# Fitting a nanobody to a PTS sugar transporter subunit

Our target is subunit IIB of a PTS sugar transporter from Bacillota. The site we are looking at spans helices, loops and the edge of a sheet, mixing hydrophobic and charged side chains.

Here is the target: MKILLVCAGGMSTSILMNKMKKYWASIEVPLDVEAVGLAEYNEHYQDFDVILIGPQVSYRQSMIEKETGKPCAAINSTDYALGNCDRIYEQVKTLYEEMENA

And here is the starting nanobody: EVQLVESGGGLVQPGRSLTLSCAASGFTFRHATVGWYRQAPGKQRELVAAIGLASIMYADSVKGRFTISRDNAKNSIYLQMNSLRPEDTALYYCAAMIIMEMKFYWGQGTQVTVSS

Here is the predicted structure of the unmutated complex.
Amino acid sequence: MKILLVCAGGMSTSILMNKMKKYWASIEVPLDVEAVGLAEYNEHYQDFDVILIGPQVSYRQSMIEKETGKPCAAINSTDYALGNCDRIYEQVKTLYEEMENA
Amino acid sequence: EVQLVESGGGLVQPGRSLTLSCAASGFTFRHATVGWYRQAPGKQRELVAAIGLASIMYADSVKGRFTISRDNAKNSIYLQMNSLRPEDTALYYCAAMIIMEMKFYWGQGTQVTVSS
Repeated sequence: MKILLVCAGGMSTSILMNKMKKYWASIEVPLDVEAVGLAEYNEHYQDFDVILIGPQVSYRQSMIEKETGKPCAAINSTDYALGNCDRIYEQVKTLYEEMENA
Repeated sequence: EVQLVESGGGLVQPGRSLTLSCAASGFTFRHATVGWYRQAPGKQRELVAAIGLASIMYADSVKGRFTISRDNAKNSIYLQMNSLRPEDTALYYCAAMIIMEMKFYWGQGTQVTVSS
């Protein structure tokens, strides 16, 4: 699975990505996760399965969905800050459920 | 029920090619992450290649030599293995990961043996 994280950047992003890699590995799901800003995602989304959106840029979710055609979810500020990867995985799971029901 | 049936394994000489096939049933194929794993004797099972909705991943040891593909119309997964080496000798498993279940499903495996 490849996840693109659209975010404002910073140490919280690096910590979250490391926690996600550990969590996906614990359930034996291969994960590659990359972080980009609002200026870069348009050039770097096509090889990704899912887009996750950081809380500071969540106001752009609808535009990102429209421009990329990718499944997108915005991570709330608590889950992002704490690295609640079980909850973030549930958001990804919900995106897959929505695709199967569409 | 989920079924994954591999075929195409065999004995080949170093430098030759093989194509592995996997027929899948019992799940929504086009949405699953699917791939190939291998296990050599006395080794842990390792990822060879995986293909998701749009993503493709390869183990470093096979990049440039192996190509994974999927045919959603035929519910099939393929592994084209070129420039085979003796260290590629292993039991190759077709695998499907169903995100909603947080579960891997495995085939029975097909043996690939690379030797003179």

Every structure and every change in binding here is computed, not measured. Numbering runs sequentially along each chain, without an antibody scheme. Each round mutates the template, our best nanobody so far.

## Round 1: Leu53 to Asp, Met100 to Gln

We begin by making two hydrophobic residues polar, in CDR2 and CDR3. The starting nanobody cannot be placed reliably, so their partners are unknown. The pair ranks worse. Its placement is also uncertain, leaving no contacts to explain why.

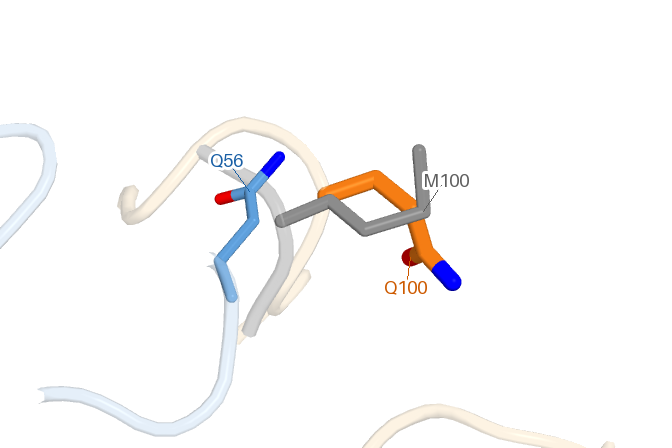
Met100 to Gln near target Gln56, with the old binder laid onto the new pose, the old side chain gray, the new one orange and the target blue. These views use one predicted model apiece and draw its polar contacts as dashes; the discussion ignores those that don't recur across predictions.

## Round 2: Leu53 to Arg, Ala54 to Val

Next, these CDR2 neighbors, with no known partners, take on a positive charge and a branched side chain. The predicted effect is negative, and again there is no dependable pose to interpret.

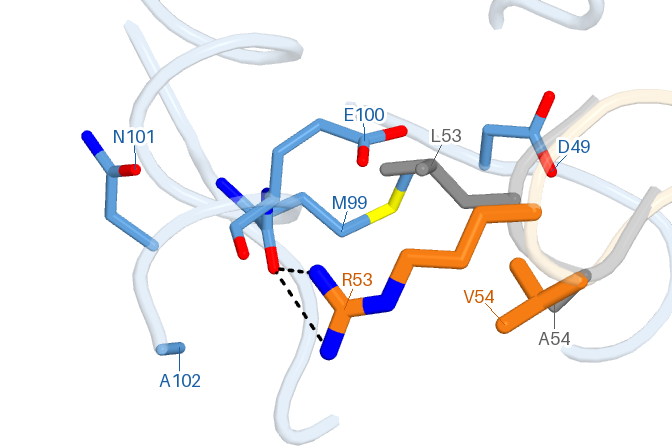
Leu53 to Arg and Ala54 to Val, overlaid in the new pose near target Asp49, Met99 and Glu100.

## Round 3: Thr28 to Ala, Leu53 to Phe

Still without known contacts, we trim Thr28 in CDR1 and make position 53 aromatic. This is computed to be unfavorable. The pose stays unresolved, and the start remains our template.

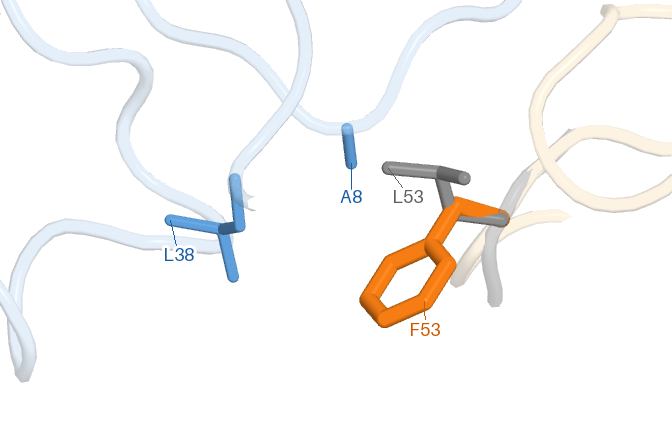
Leu53 to Phe, overlaid in the new pose near target Ala8 and Leu38.

## Round 4: Met100 to Asp, Phe104 to Asn

Two hydrophobic CDR3 residues, their partners likewise unknown, become smaller and polar. The variant is predicted to bind more weakly, with no trustworthy structure to suggest a cause.

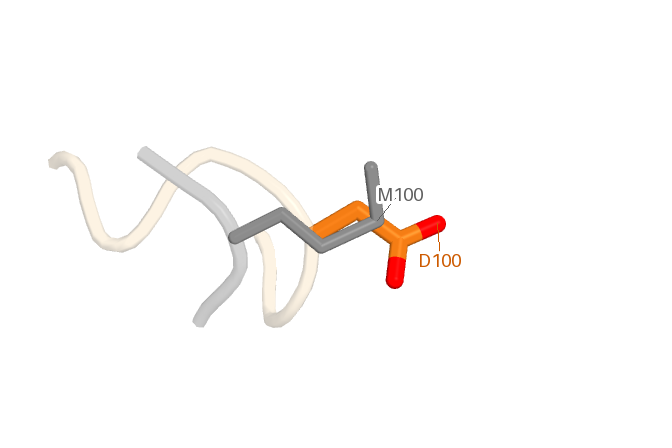
Met100 to Asp, overlaid in the new pose, with no target residue near enough to draw.

## Round 5: Thr33 to Trp

Now a small CDR1 residue with no assignable contacts becomes a large aromatic. The mutation is predicted to be helpful, and we have a new template. A credible pose appears, with Trp33 against target Met1 and Pro30. The broad indole probably anchors the nanobody on these nonpolar side chains.

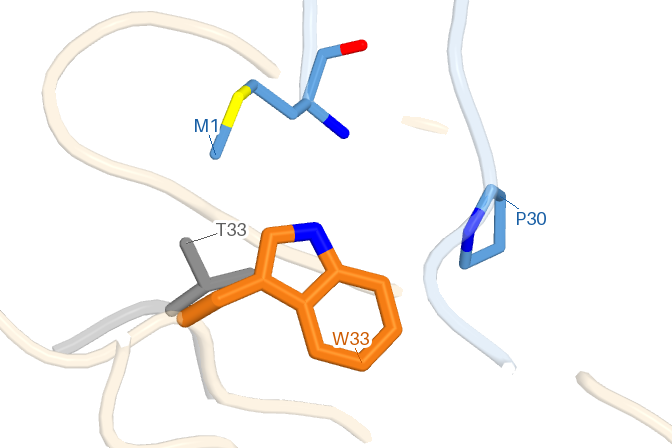
Thr33 to Trp beside target Met1 and Pro30.

## Round 6: Met97 to Phe

Met97, in CDR3, rests on target Val29. With phenylalanine there, the design ranks far better and becomes the template. The ring reaches target Ile27 and Tyr89 as well as Val29, suggesting that it fills this hydrophobic patch more completely. Nanobody Trp33 also gains target Val29, while nanobody Met100 leaves target Glu100.

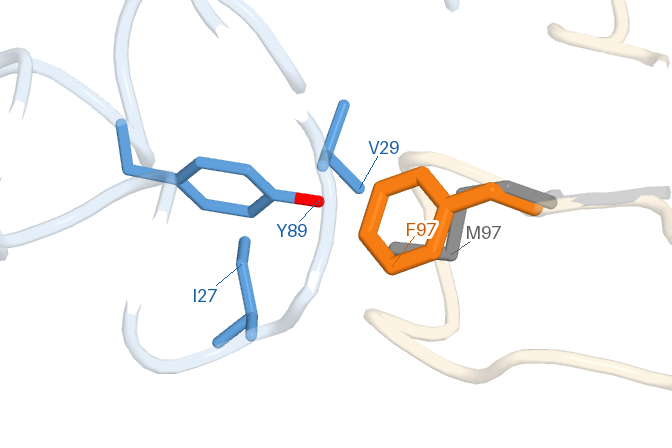
Met97 to Phe among target Ile27, Val29 and Tyr89.

## Round 7: Ala54 to Val, Ser55 to Met

Both CDR2 residues make backbone hydrogen bonds to target Asp49. Ser55 also bonds to it through its hydroxyl and touches target Lys2. Enlarging both is predicted to be very harmful, and the reliable pose disappears. Losing the hydroxyl or crowding the turn could each be responsible.

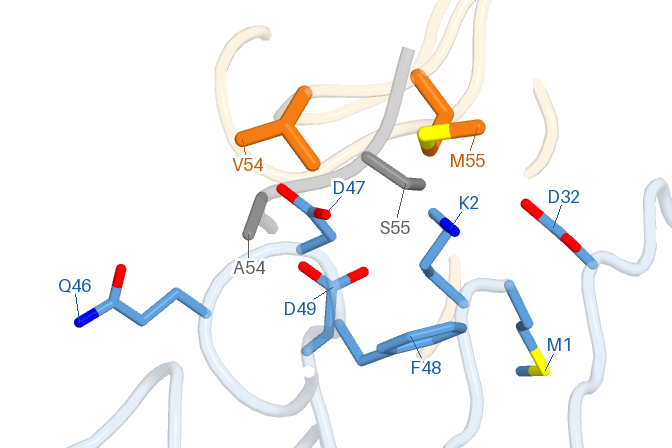
Ala54 to Val and Ser55 to Met near target Lys2, Phe48 and Asp49.

## Round 8: Met102 to Lys, Phe104 to Leu

In CDR3, Met102 lies against target Tyr23, Ile27 and Tyr89, and Phe104 against target Glu28 and Val29. The double mutant is predicted to bind much more tightly, so we carry both forward.

The new residues keep those partners, and Lys102 adds a hydrogen bond to target Tyr23. Lysine plausibly suits this spot because its carbon chain packs like methionine while its tip is polar, but we cannot separate its effect from the leucine's. Elsewhere, nanobody Ile99 trades target Met1 for Val92, and nanobody His31 loses a hydrogen bond to target Glu100.

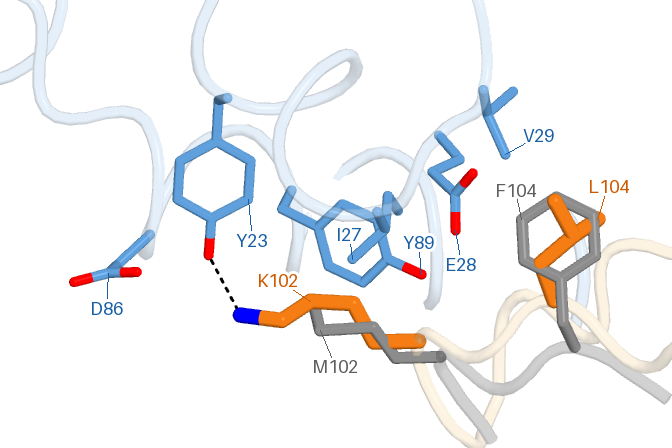
Met102 to Lys and Phe104 to Leu with target Tyr23, Ile27, Glu28, Val29 and Tyr89.

## Round 9: His31 to Val

His31, in CDR1, contacts target Met99 and Glu100. Valine is predicted to be harmless but no better, so the template stands. Val31 touches target Tyr96 and Glu100, and nanobody Arg30 gains a hydrogen bond to the backbone of target Met99. It looks like an even trade.

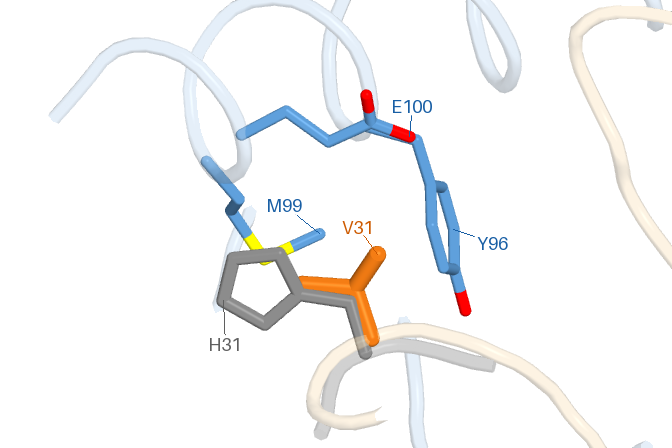
His31 to Val beside target Tyr96, Met99 and Glu100.

## Round 10: Met100 to Ser

Nanobody Met100 stretches across target Lys93, Tyr96 and Glu97. What happens if we shorten it? The design ranks about the same, and we keep methionine. Serine only grazes target Lys93, while nanobody Phe97 picks up target Met1. Either the lost packing matters little or the new contact offsets it.

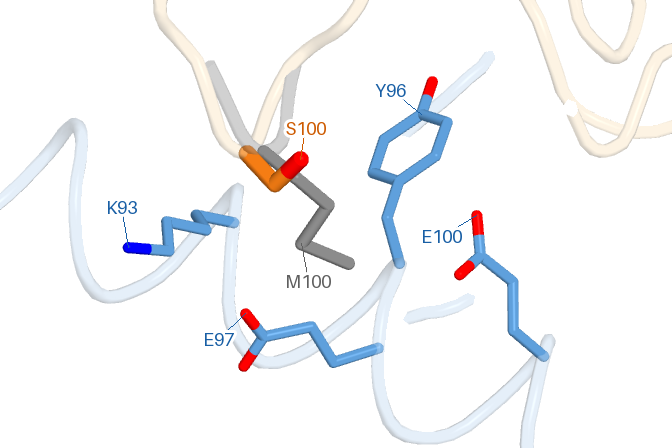
Met100 to Ser near target Lys93, Tyr96 and Glu97.

## Round 11: Met57 to Trp, Lys102 to Val

Met57, in CDR2, touches target Met1, while Lys102 bonds to target Tyr23 and lies along it, Ile27 and Tyr89. The predicted effect of replacing both is strongly negative.

Trp57 finds no stable partner, and Val102 loses target Tyr23. Nanobody Ile99 regains target Met1, but nanobody Trp33 leaves target Val29, and framework residues Tyr37 and Arg45 lose their hydrogen bond and salt bridge to target Glu28. Either mutation might be unsettling this side of the interface.

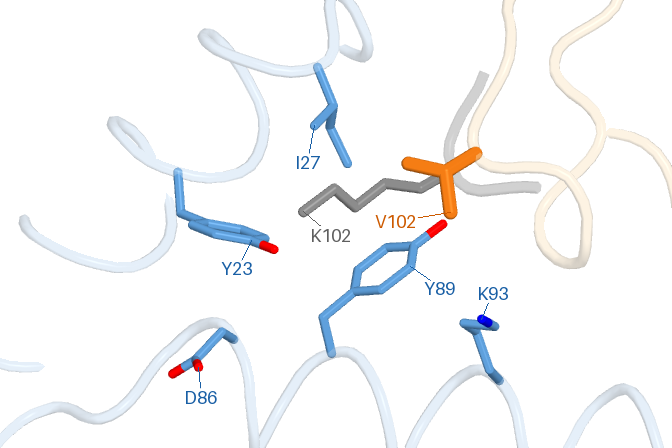
Lys102 to Val near target Tyr23, Ile27 and Tyr89.

## Round 12: Gly52 to His

Gly52, in CDR2, just brushes target Asp49. Histidine here ranks worse, even though it packs against target Asp49 and Tyr96 and hydrogen-bonds to the tyrosine. Notice the cost: nanobody Leu53 loses its backbone bond to target Asp49, and nanobody Ile99 leaves target Val92. The added bulk probably displaces the loop.

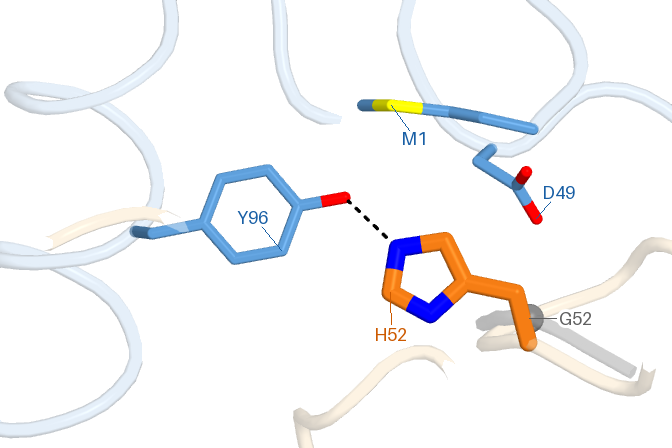
Gly52 to His among target Met1, Asp49 and Tyr96.

## Round 13: Ile99 to Phe

Ile99, in CDR3, sits against target Tyr89, Val92, Lys93 and Tyr96, with a backbone hydrogen bond to Tyr89. Phenylalanine is computed to be neutral, and we do not keep it. It preserves that bond and exchanges target Lys93 for Met1, while nanobody Leu104 loses target Val29. The ring apparently fits without adding anything overall.

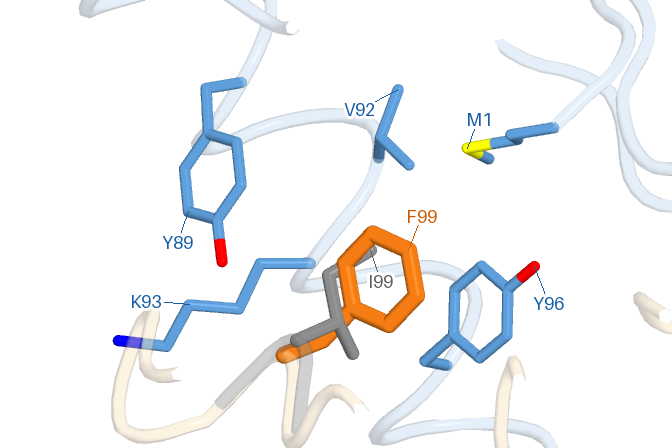
Ile99 to Phe with target Met1, Tyr89, Val92, Lys93 and Tyr96.

## Round 14: Thr28 to Glu, Leu104 to Tyr

Nanobody Thr28 touches target Glu100, and Leu104 covers target Glu28 and Val29. This pair is predicted to bind much more weakly.

The new glutamate makes no lasting contact, perhaps repelled by target Glu100. Tyr104 keeps the leucine's partners and bonds to the backbone of target Glu28. But nanobody His31, Met57 and Ile99 lose packing against target Met99, Met1 and Tyr89, respectively, suggesting a wider shift that either mutation could cause.

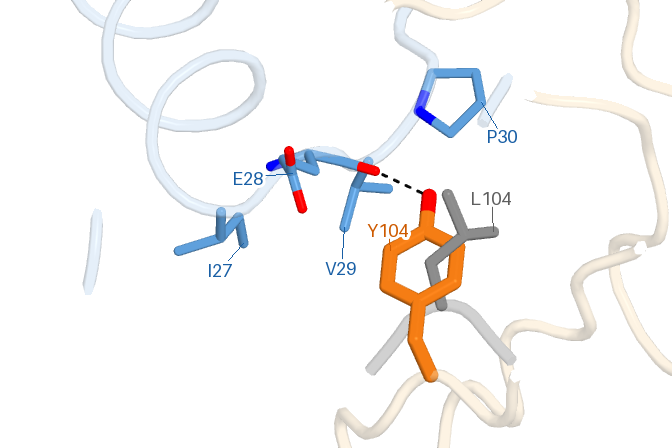
Leu104 to Tyr beside target Ile27, Glu28, Val29 and Pro30.

## Round 15: His31 to Val, Ile99 to Val

Our template still dates from round 8, with His31 on target Met99 and Glu100, and Ile99 on target Tyr89, Val92, Lys93 and Tyr96. Valine at both positions is computed to be favorable, and this becomes the template.

Val31 adds target Tyr96, and nanobody Arg30 bonds to the backbones of target Met99 and Glu100. Val99 gives up packing against target Tyr89 but keeps its backbone bond there. Since Val31 alone is neutral, the gain appears to need Val99, by itself or in combination. Perhaps the smaller residue lets CDR1 settle closer.

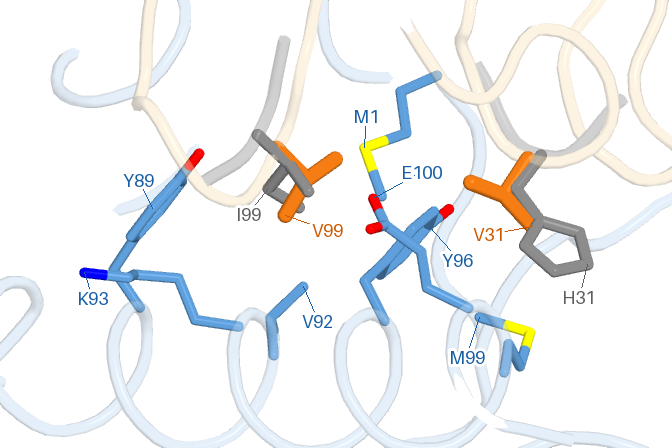
His31 to Val and Ile99 to Val along target Tyr89, Val92, Lys93, Tyr96, Met99 and Glu100.

## Round 16: Thr28 to Lys, Leu104 to Tyr

Thr28, still against target Glu100, now takes a positive charge, while Leu104, on target Glu28 and Val29, again becomes tyrosine. The design ranks far worse.

Both positions keep their partners, and Tyr104 again bonds to the backbone of target Glu28, but nanobody Tyr37 loses its own bond there. Nanobody Arg30 loses its bond to target Glu100, and Trp33 its packing against target Val29. Tyr104 is the common suspect here and in round 14, although both variants also remove Thr28.

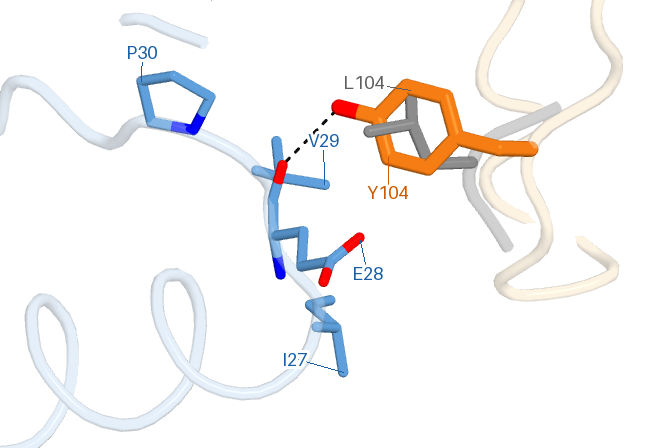
Leu104 to Tyr near target Ile27, Glu28, Val29 and Pro30.

## What this target wants

The best design comes from round 15 and ranks far better than the start, with a confidently predicted interface. Its new residues are Val31, Trp33, Phe97, Val99, Lys102 and Leu104.

Here is its sequence: EVQLVESGGGLVQPGRSLTLSCAASGFTFRVAWVGWYRQAPGKQRELVAAIGLASIMYADSVKGRFTISRDNAKNSIYLQMNSLRPEDTALYYCAAFIVMEKKLYWGQGTQVTVSS

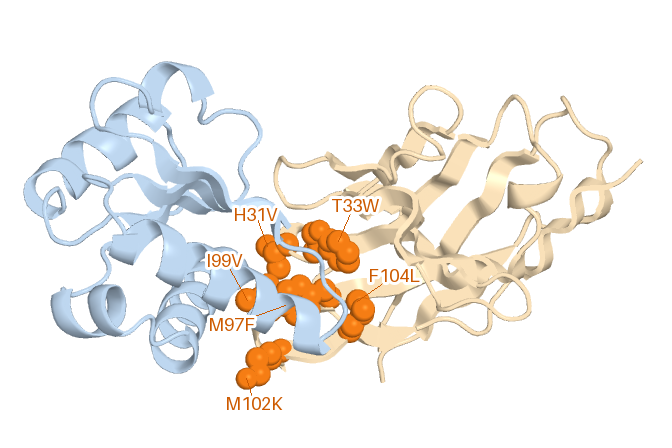
The whole final complex, with the target pale blue, the nanobody pale orange and side chains that differ from the start as orange spheres.

The predictions favor aromatic anchors, each supported by a single mutation: Trp33 on target Met1, Val29 and Pro30, and Phe97 on target Ile27, Val29 and Tyr89. As a pair, they favor a long, polar-tipped Lys102 reaching target Tyr23 and an aliphatic Leu104 over target Glu28 and Val29. Along the helix carrying target Tyr96, they favor compact valines together at nanobody positions 31 and 99, while position 100 accepts methionine or serine.

Polar contacts surround this core: CDR2's backbone and Ser55 hold target Asp49, framework Tyr37 and Arg45 hold target Glu28, and nanobody Arg30 meets the backbone at the helix's end.

The predictions argue against bulk at nanobody Gly52. Less certainly, because these mutations come in pairs, they also disfavor enlarging positions 54, 55 and 57, shortening Lys102, and combining Tyr104 with a charge at position 28. Above all, they favor keeping the bonds to target Asp49 and Glu28 intact over adding contacts at their expense.